The target was a DUF4252 domain-containing protein from Prevotellaceae.

Target sequence: MLTMLPIWGCAQAQQGLNVGALFDGKVVTKAQMRDAEVVEVKVKGRALSKYNLDFYRSYGFQATPEQKAKVDEMVERDRQNAVSSETTRKDGGTTVILTMTPDGPVNRFLCYIAKHNGKRTTLNVVYMEGRVRNIGELRRLIK

Starting binder sequence: EERPRRYHVEIDGDNNDRADRLVDALIELVGIVAPENGDDDDRFERYWKRLKELIRAIAEAAEQ

Here is the predicted structure of the unmutated complex.
């Protein structure tokens, strides 16, 4: 009977973002995950220090048009609250990079990559936070 | 052909070489889709496939 609610101390780095619903399984249900080829990654600790990041979380999957529409709406809502945004549109894909309002000294970034792939679209939603000053610095650190 | 159910990888604490390579691959994915790289459809798909293979290998090793 005990409901296994989210552990407050472990999963809160992306709180306040509309795309959080994607990470919480509200777009791709458990039953849909195999067909969607879901890939989730969460990174903390020393692996990120060379990028001046403290936390990385991503959710990638092969989206149906309906699922893509849901994620697009979430990203648009987050874009409306962003400090700045960059959108790049090329054949077969769209990239949105949002700089969100800092949380004290912690800078926060959302990357949304959508690439058309036949009947589905490959979506990857990436959340990052840390002391890195902006996306430009991150690009310079990537080599 | 057998396909993985889903991939979920968490990396916390001290690193190893696989974790470092995974993080580098994830960050490079962001760099590949940055403004200068929108033209190369095949490059993105190859990178995405390689990323999934790396994550699968890490997940399988963690199950040992």
């Amino acid at each position: 009977m005990l409901t296994m609610l989210p552990i407050w101390g472990c999963a809160q780095a992306q709180q306040g973002l509309n795309v959080g619903a994607l990470f919480d399984g509200k777009v791709v249900t458990k039953a849909q995950m195999r067909d969607a080829e879901v890939v989730e990654v969460k990174v903390k600790g020393r692996a990120l220090s060379k990028y001046n990041l403290d936390f990385y979380r991503s959710y990638g999957f092969q989206a149906t048009p309906e699922q893509k529409a849901k994620v697009d709406e979430m990203v648009e809502r987050d874009r409306q609250n962003a400090v700045s945004s960059e959108t790049t549109r090329k054949d077969g894909g769209t990239t949105v990079i949002l700089t969100m309002t800092p949380d004290g000294p912690v800078n926060r970034f959302l990357c949304y990559i959508a690439k058309h792939n036949g009947k589905r679209t490959t979506l990857n939603v990436v959340y990052m936070e840390g002391r890195v000053r902006n996306i430009g610095e991150l690009r310079r650190l990537i080599k | 052909e057998e396909r993985p159910r889903r991939y979920h990888v968490e990396i916390d604490g001290d690193n190893n070489d696989r974790a470092d390579r995974l993080v580098d691959a994830l960050i490079e994915l962001v760099g590949i889709v940055a403004p200068e790289n929108g033209d190369d459809d095949d490059r993105f798909e190859r990178y995405w496939k390689r990323l999934k293979e790396l994550i699968r290998a890490i997940a399988e090793a963690a199950e040992q």

All structures and binding effects described here were computed, not measured.

## Variant 1

The binder replacements p.Ile11Met, in strand 1, and p.Ile27Gln, in helix 1, were made in the starting sequence, the initial working design. Neither isoleucine had assignable contacts, because that design could not be placed reliably on the target. Predicted binding was weaker. Placement remained uncertain, leaving the loss unexplained.

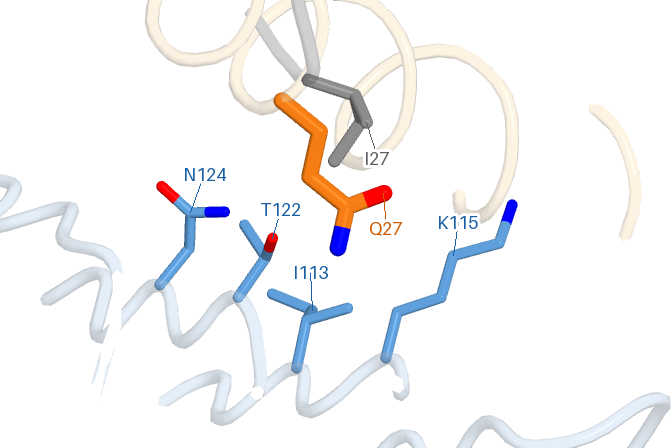
The p.Ile27Gln replacement near target Ile113, Lys115, Thr122 and Asn124, with the old binder laid onto the new pose (old side chain gray, new orange, target residues blue). Each close-up shows one of several predicted models, with close polar atoms joined by dashes; the text goes by what most predictions agree on, which may be fewer bonds.

## Variant 2

The replacement p.Asp24Pro changed a helix 1 residue with no established partner. It was predicted to be harmless, although proline tends to disrupt helices. The binder still lacked a defined position.

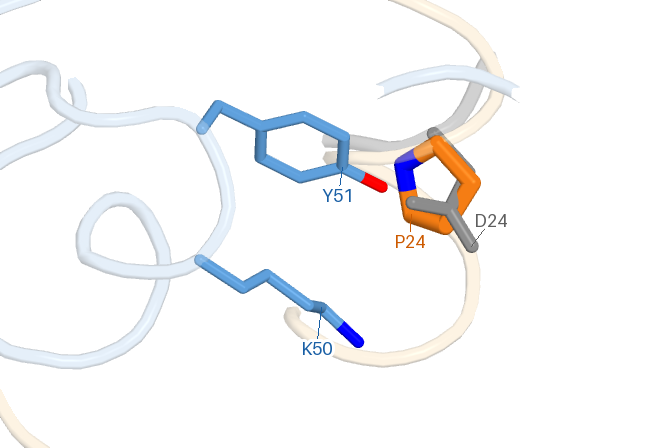
The p.Asp24Pro replacement with target Lys50 and Tyr51.

## Variant 3

In strand 1, p.Arg6Tyr exchanged a positive side chain, its contacts unknown, for an aromatic one. Predicted binding was essentially unchanged, and no dependable interface emerged.

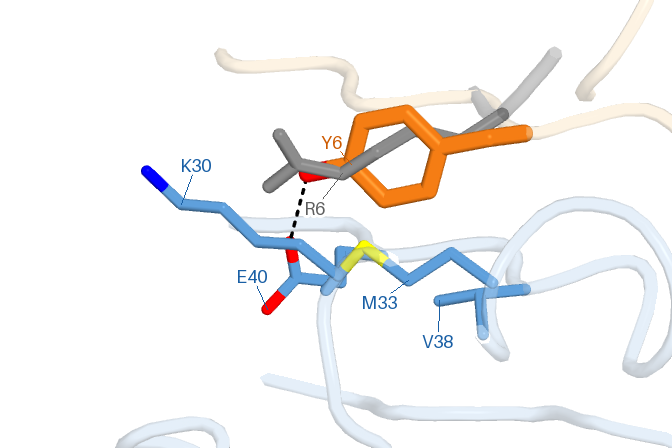
The p.Arg6Tyr replacement with target Lys30, Met33, Val38 and Glu40.

## Variant 4

The replacement p.Val9Gln made a strand 1 residue of unknown contacts longer and polar. The calculation disfavored it. Neither model was certain enough to show why.

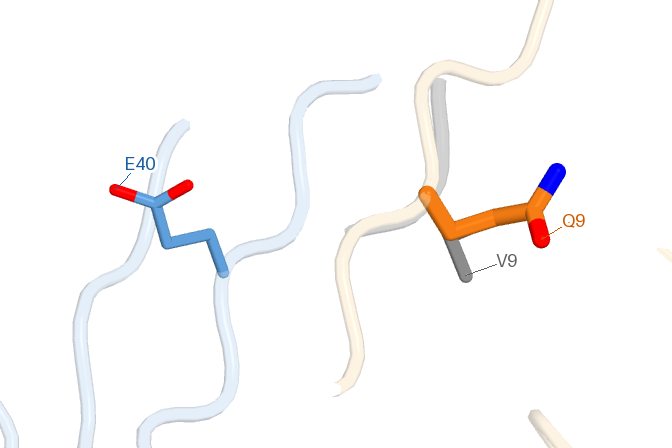
The p.Val9Gln replacement with target Glu40.

## Variant 5

Two strand 1 residues without known partners were changed by p.Arg6Lys and p.Glu10Val. Together they were predicted to be harmless, and the binding mode stayed unresolved.

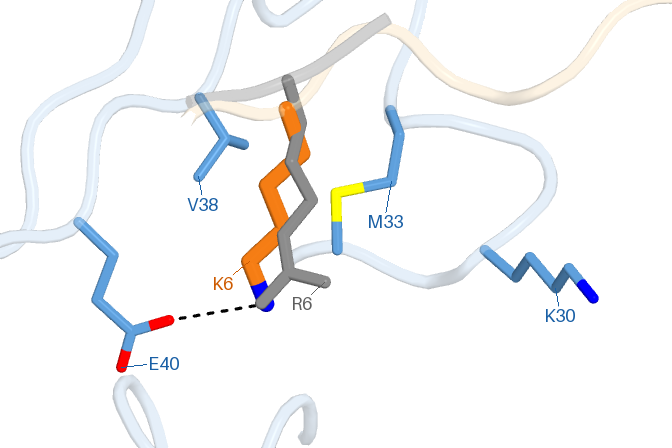
The p.Arg6Lys replacement with target Lys30, Met33, Val38 and Glu40.

## Variant 6

The replacement p.Glu10Asp shortened the strand 1 acid, which had no assigned contact. Predicted binding stayed about level, again without a trustworthy placement.

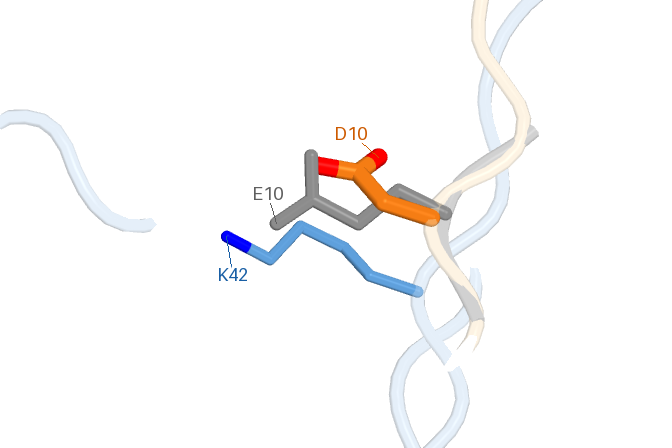
The p.Glu10Asp replacement with target Lys42.

## Variant 7

With p.Gly13Leu, a loop glycine of unknown contacts gained a hydrophobic side chain. This was predicted to weaken binding. The loop may have needed glycine's flexibility, but the uncertain models could not confirm that.

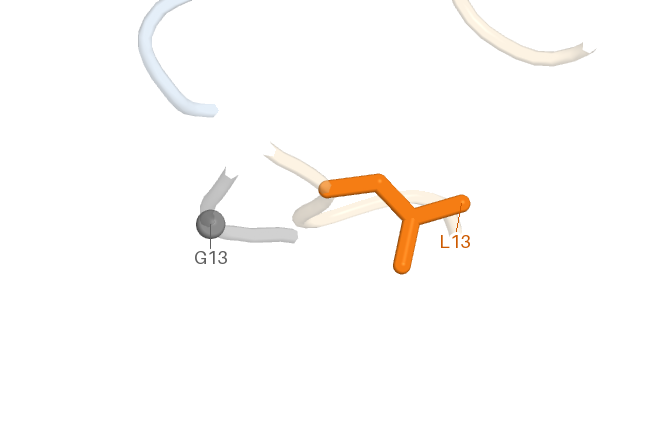
The p.Gly13Leu replacement, with no target residue close enough to draw.

## Variant 8

The replacements p.Val9Ala, in strand 1, and p.Val33Ile, in a loop, changed two valines with no defined contacts. Predicted binding was stronger, and this became the working design.

The binder now had a credible placement. Its Ala9 formed backbone hydrogen bonds with target Glu40 and Lys42, pairing the two proteins' strands, while its Ile33 lay against target Thr95 and Ile113. Easier strand pairing or added hydrophobic contact could have contributed, but neither replacement was tested alone.

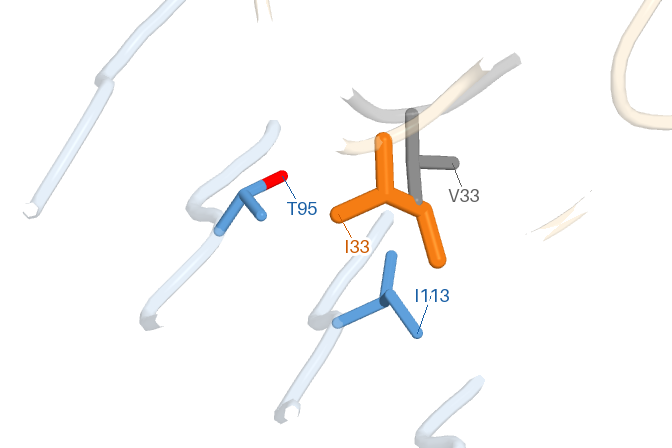
The p.Val33Ile replacement with target Thr95 and Ile113.

## Variant 9

This variant combined p.Ala9Lys, at the residue paired with target Glu40 and Lys42, and p.Asp41Trp, at a loop residue salt-bridged to target Lys115. The pair was predicted to be harmful. Placement became uncertain again, perhaps because of the added bulk or lost charge pair.

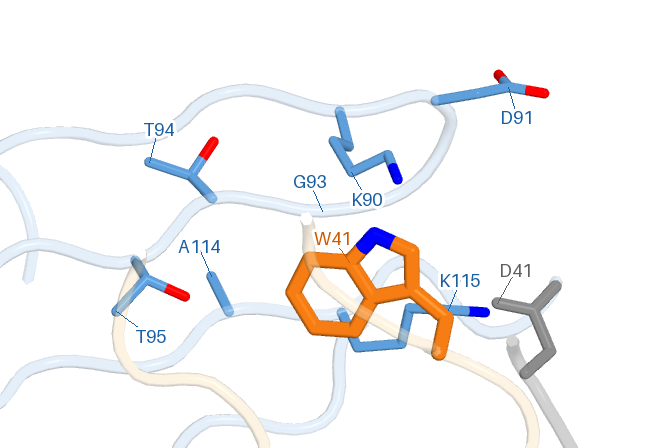
The p.Asp41Trp replacement with target Lys90, Asp91, Thr95 and Lys115.

## Variant 10

The replacements p.Pro4Ser and p.Asp12Glu altered a loop proline that grazed target Arg34 and a strand aspartate salt-bridged to target Lys44. The calculation disfavored the combination, and the binder lost its defined position. A longer acid or looser loop may have been responsible.

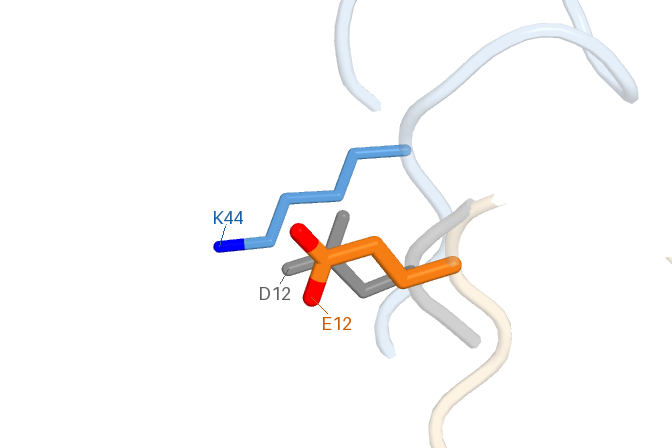
The p.Asp12Glu replacement with target Lys44.

## Variant 11

The replacement p.Arg3Pro removed a loop arginine that hydrogen-bonded through backbone to target Arg34 and formed a salt bridge with target Asp35. It was predicted to strengthen binding and was carried forward.

The proline made no lasting target contact. Binder Arg5, however, traded its backbone bond with target Arg34 for one with target Val38, while binder Glu10 lost its salt bridge to target Lys42. Proline may have stiffened the terminus in a shape that extended the strand pairing.

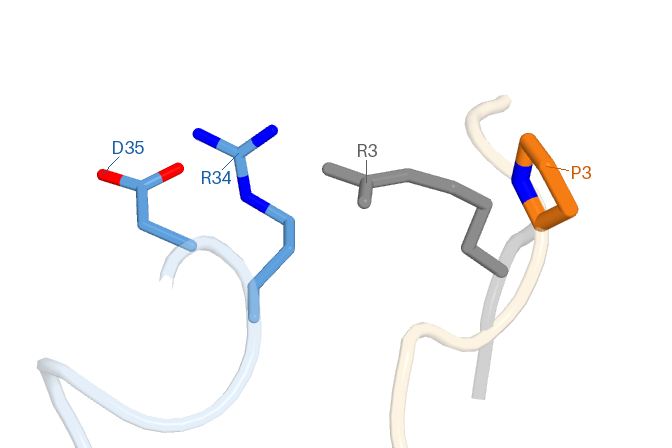
The p.Arg3Pro replacement with target Arg34 and Asp35.

## Variant 12

In helix 1, p.Leu26Ala shortened a side chain resting against target Val41 and Tyr56. The calculation favored it, and it joined the working design.

Alanine retained only the Tyr56 contact. Binder Glu10 regained its salt bridge, but binder Arg5 lost its bond to target Val38. A smaller residue may have let the helix settle more comfortably, although the contacts did not clearly explain the gain.

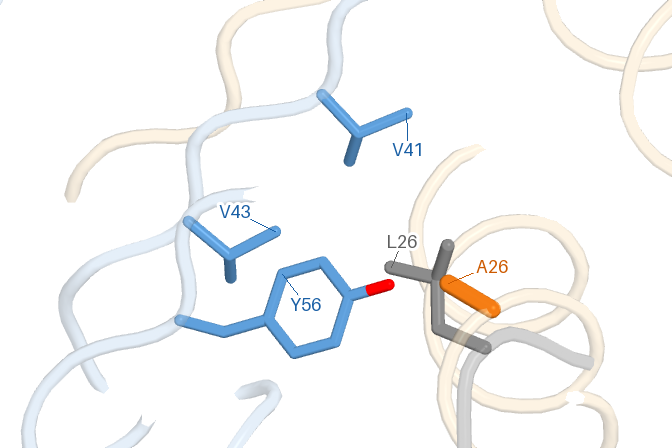
The p.Leu26Ala replacement with target Val41, Val43 and Tyr56.

## Variant 13

The replacements p.Arg5Gly and p.Gly31Phe changed a loop arginine lying against target Glu37 and a helix 1 glycine only just reaching target Ile142. Predicted binding was much stronger, and both were kept.

Binder Gly5 formed a backbone hydrogen bond with target Val38. Binder Phe31 nestled among target Ile97, Ile135, Leu138, Arg139 and Ile142. Burying an aromatic ring in this largely hydrophobic patch was a plausible source of the gain, but its share could not be separated from the glycine's.

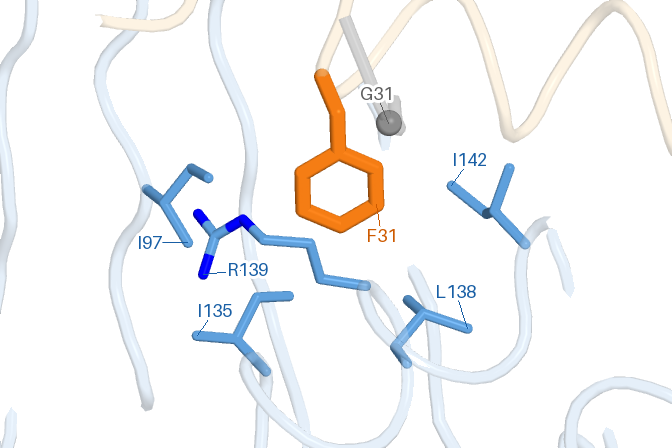
The p.Gly31Phe replacement with target Ile97, Ile135, Leu138, Arg139 and Ile142.

## Variant 14

The replacement p.Ala9Leu enlarged the residue paired with target Glu40 and Lys42, while p.Glu45Leu changed a helix 2 acid that brushed target Asn117. Together they were predicted to weaken binding.

Strand pairing persisted, and binder Leu45 contacted target Lys115 and Asn117. Binder Ile33, Asn37 and Asp39 all lost contact with target Lys90, which may have outweighed that addition. Every variant with a residue larger than valine at binder position 9 had been disfavored, suggesting limited room there.

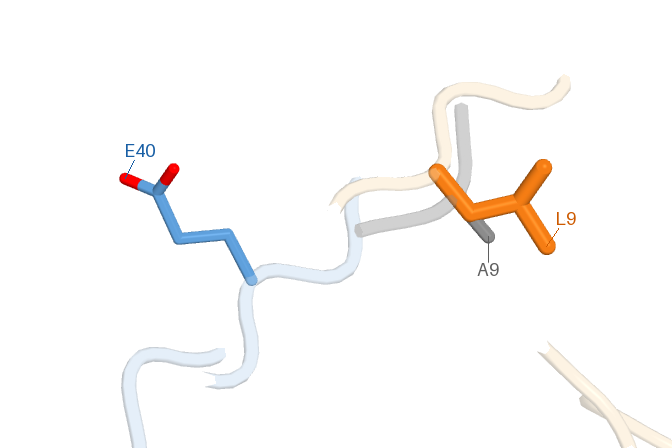
The p.Ala9Leu replacement with target Glu40.

## Variant 15

Helix 1 received p.Asp24Glu and p.Val30Phe. The aspartate had formed a salt bridge with target Lys50 and a hydrogen bond with target Tyr51, and the valine had touched target Cys111 and Val126. Predicted binding was much weaker.

Binder Glu24 lost both polar interactions. Binder Phe30 reached target Thr95, Ile97, Cys111, Tyr112 and Ile113, while binder Phe31 shifted toward target Met128 and binder Ile33 left target Lys90 and Gly93. The new ring may have crowded its neighbors out of position, though its effect was not isolated.

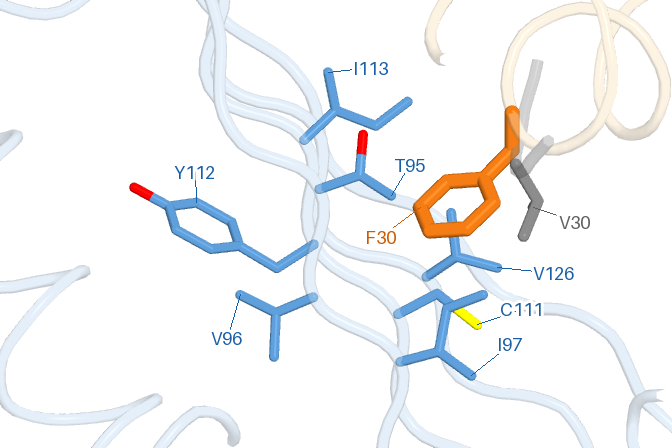
The p.Val30Phe replacement with target Thr95, Ile97, Cys111, Ile113 and Val126.

## Variant 16

The replacement p.Ala34Glu added charge to a loop residue in marginal contact with target Thr88 and Lys90. Predicted binding hardly changed, so it was not retained. The glutamate formed a salt bridge with target Arg139, but binder Asp39 lost one with target Lys90 and binder Asp41 lost its hydrogen bond to target Lys115. These changes may have canceled out.

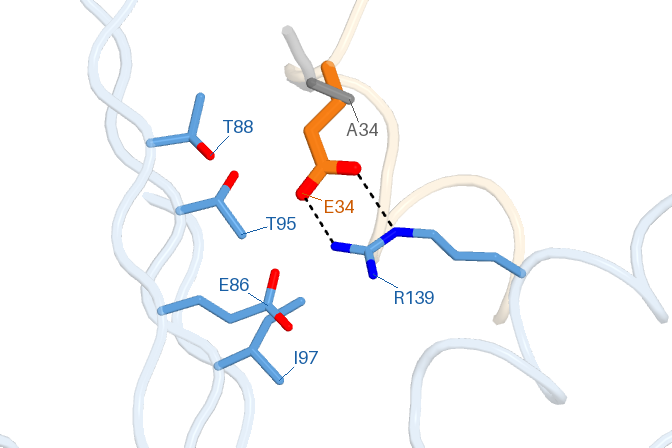
The p.Ala34Glu replacement with target Glu86, Thr88 and Arg139.

## Variant 17

The replacement p.Asp24Arg reversed the charge facing target Lys50 and Tyr51, and p.Pro35Glu changed a loop proline resting on target Thr88. The pair was predicted to be harmless but brought no advantage and was not kept.

Binder Arg24 reached target Ile142 and hydrogen-bonded to its backbone, while binder Glu35 only skimmed target Lys90, which lost three other binder partners. The Lys50 salt bridge thus appeared dispensable, at least when other contacts compensated.

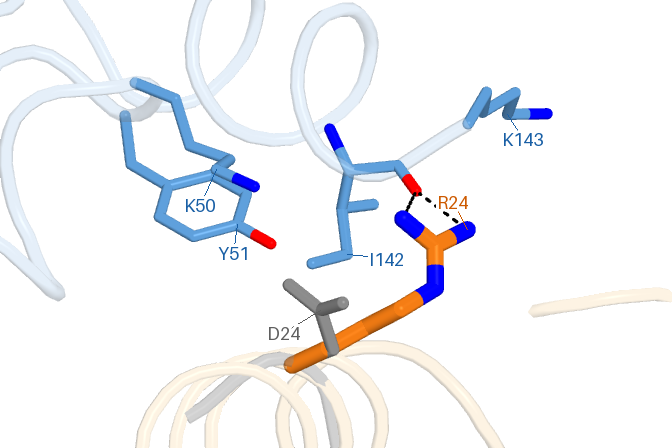
The p.Asp24Arg replacement with target Lys50, Tyr51, Ile142 and Lys143.

## Variant 18

The replacement p.Arg6Tyr recurred, now with the arginine touching target Met33 and salt-bridged to target Glu40. The calculation was again indifferent, and the working design stood. Tyrosine contacted target Met33 and Val38 and hydrogen-bonded to target Glu40, apparently an even trade for the charge pair.

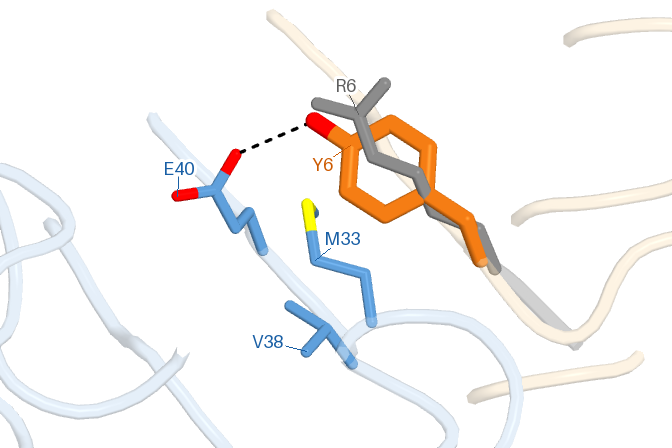
The p.Arg6Tyr replacement with target Met33, Val38 and Glu40.

## Variant 19

The replacement p.Ile27Val trimmed a helix 1 side chain set among target Tyr51, Tyr56, Leu138 and Ile142, and p.Asp40Pro changed a loop residue at the fringe of target Asp91. The combination was predicted to be harmful.

Valine kept the same partners, and proline had no persistent ones. Binder Gly13 lost its backbone bond with target Arg46, and binder Pro35 left target Thr88. Looser hydrophobic filling or a distorted loop could have accounted for the result.

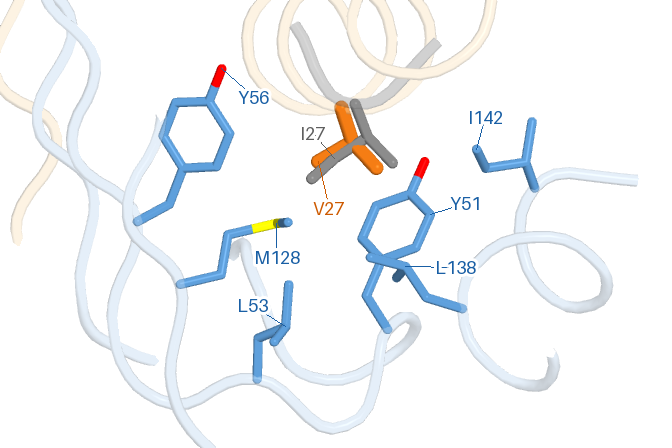
The p.Ile27Val replacement with target Tyr51, Tyr56, Leu138 and Ile142.

## Final design and target preferences

Variant 13 was the best design, with a confidently modeled interface and much stronger predicted binding than the start. It carried p.Arg3Pro, p.Arg5Gly, p.Val9Ala, p.Leu26Ala, p.Gly31Phe and p.Val33Ile.

Final binder sequence: EEPPGRYHAEIDGDNNDRADRLVDAAIELVFIIAPENGDDDDRFERYWKRLKELIRAIAEAAEQ

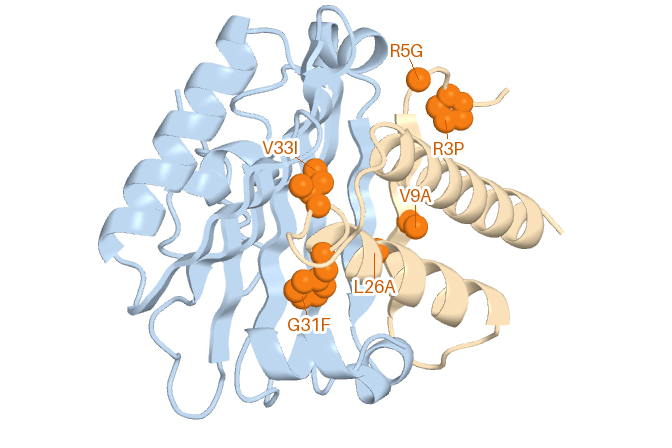
The final complex, with the target pale blue, the binder pale orange and side chains differing from the start as orange spheres.

The predictions favored a binder whose residues 5, 7, 9, 11 and 13 paired through backbone with target Val38 to Arg46. A small side chain appeared to suit binder position 9, and Asp12 supplied a charge partner for target Lys44. Binder position 6 accepted arginine or tyrosine, and position 3 favored proline over arginine.

Helix 1 of the favored binder presented graded hydrophobic sizes: alanine at 26 against target Tyr56, isoleucine at 27 beside target Tyr51 and Leu138, valine at 30 on target Cys111 and Val126, and phenylalanine at 31 between target Ile97, Ile135 and Ile142. Binder Ile33, Asn37 and Asp39 held target Lys90. In helix 2, binder Phe44, Trp48 and Ile55 covered target Ile113, Val39 and Val41, respectively, but were never varied.

The calculation disfavored variants that added bulk at binder positions 9, 13 or 30, or replaced Ile27, although most of that evidence came from paired replacements. New contacts that came at the expense of those with target Lys90 brought no predicted gain.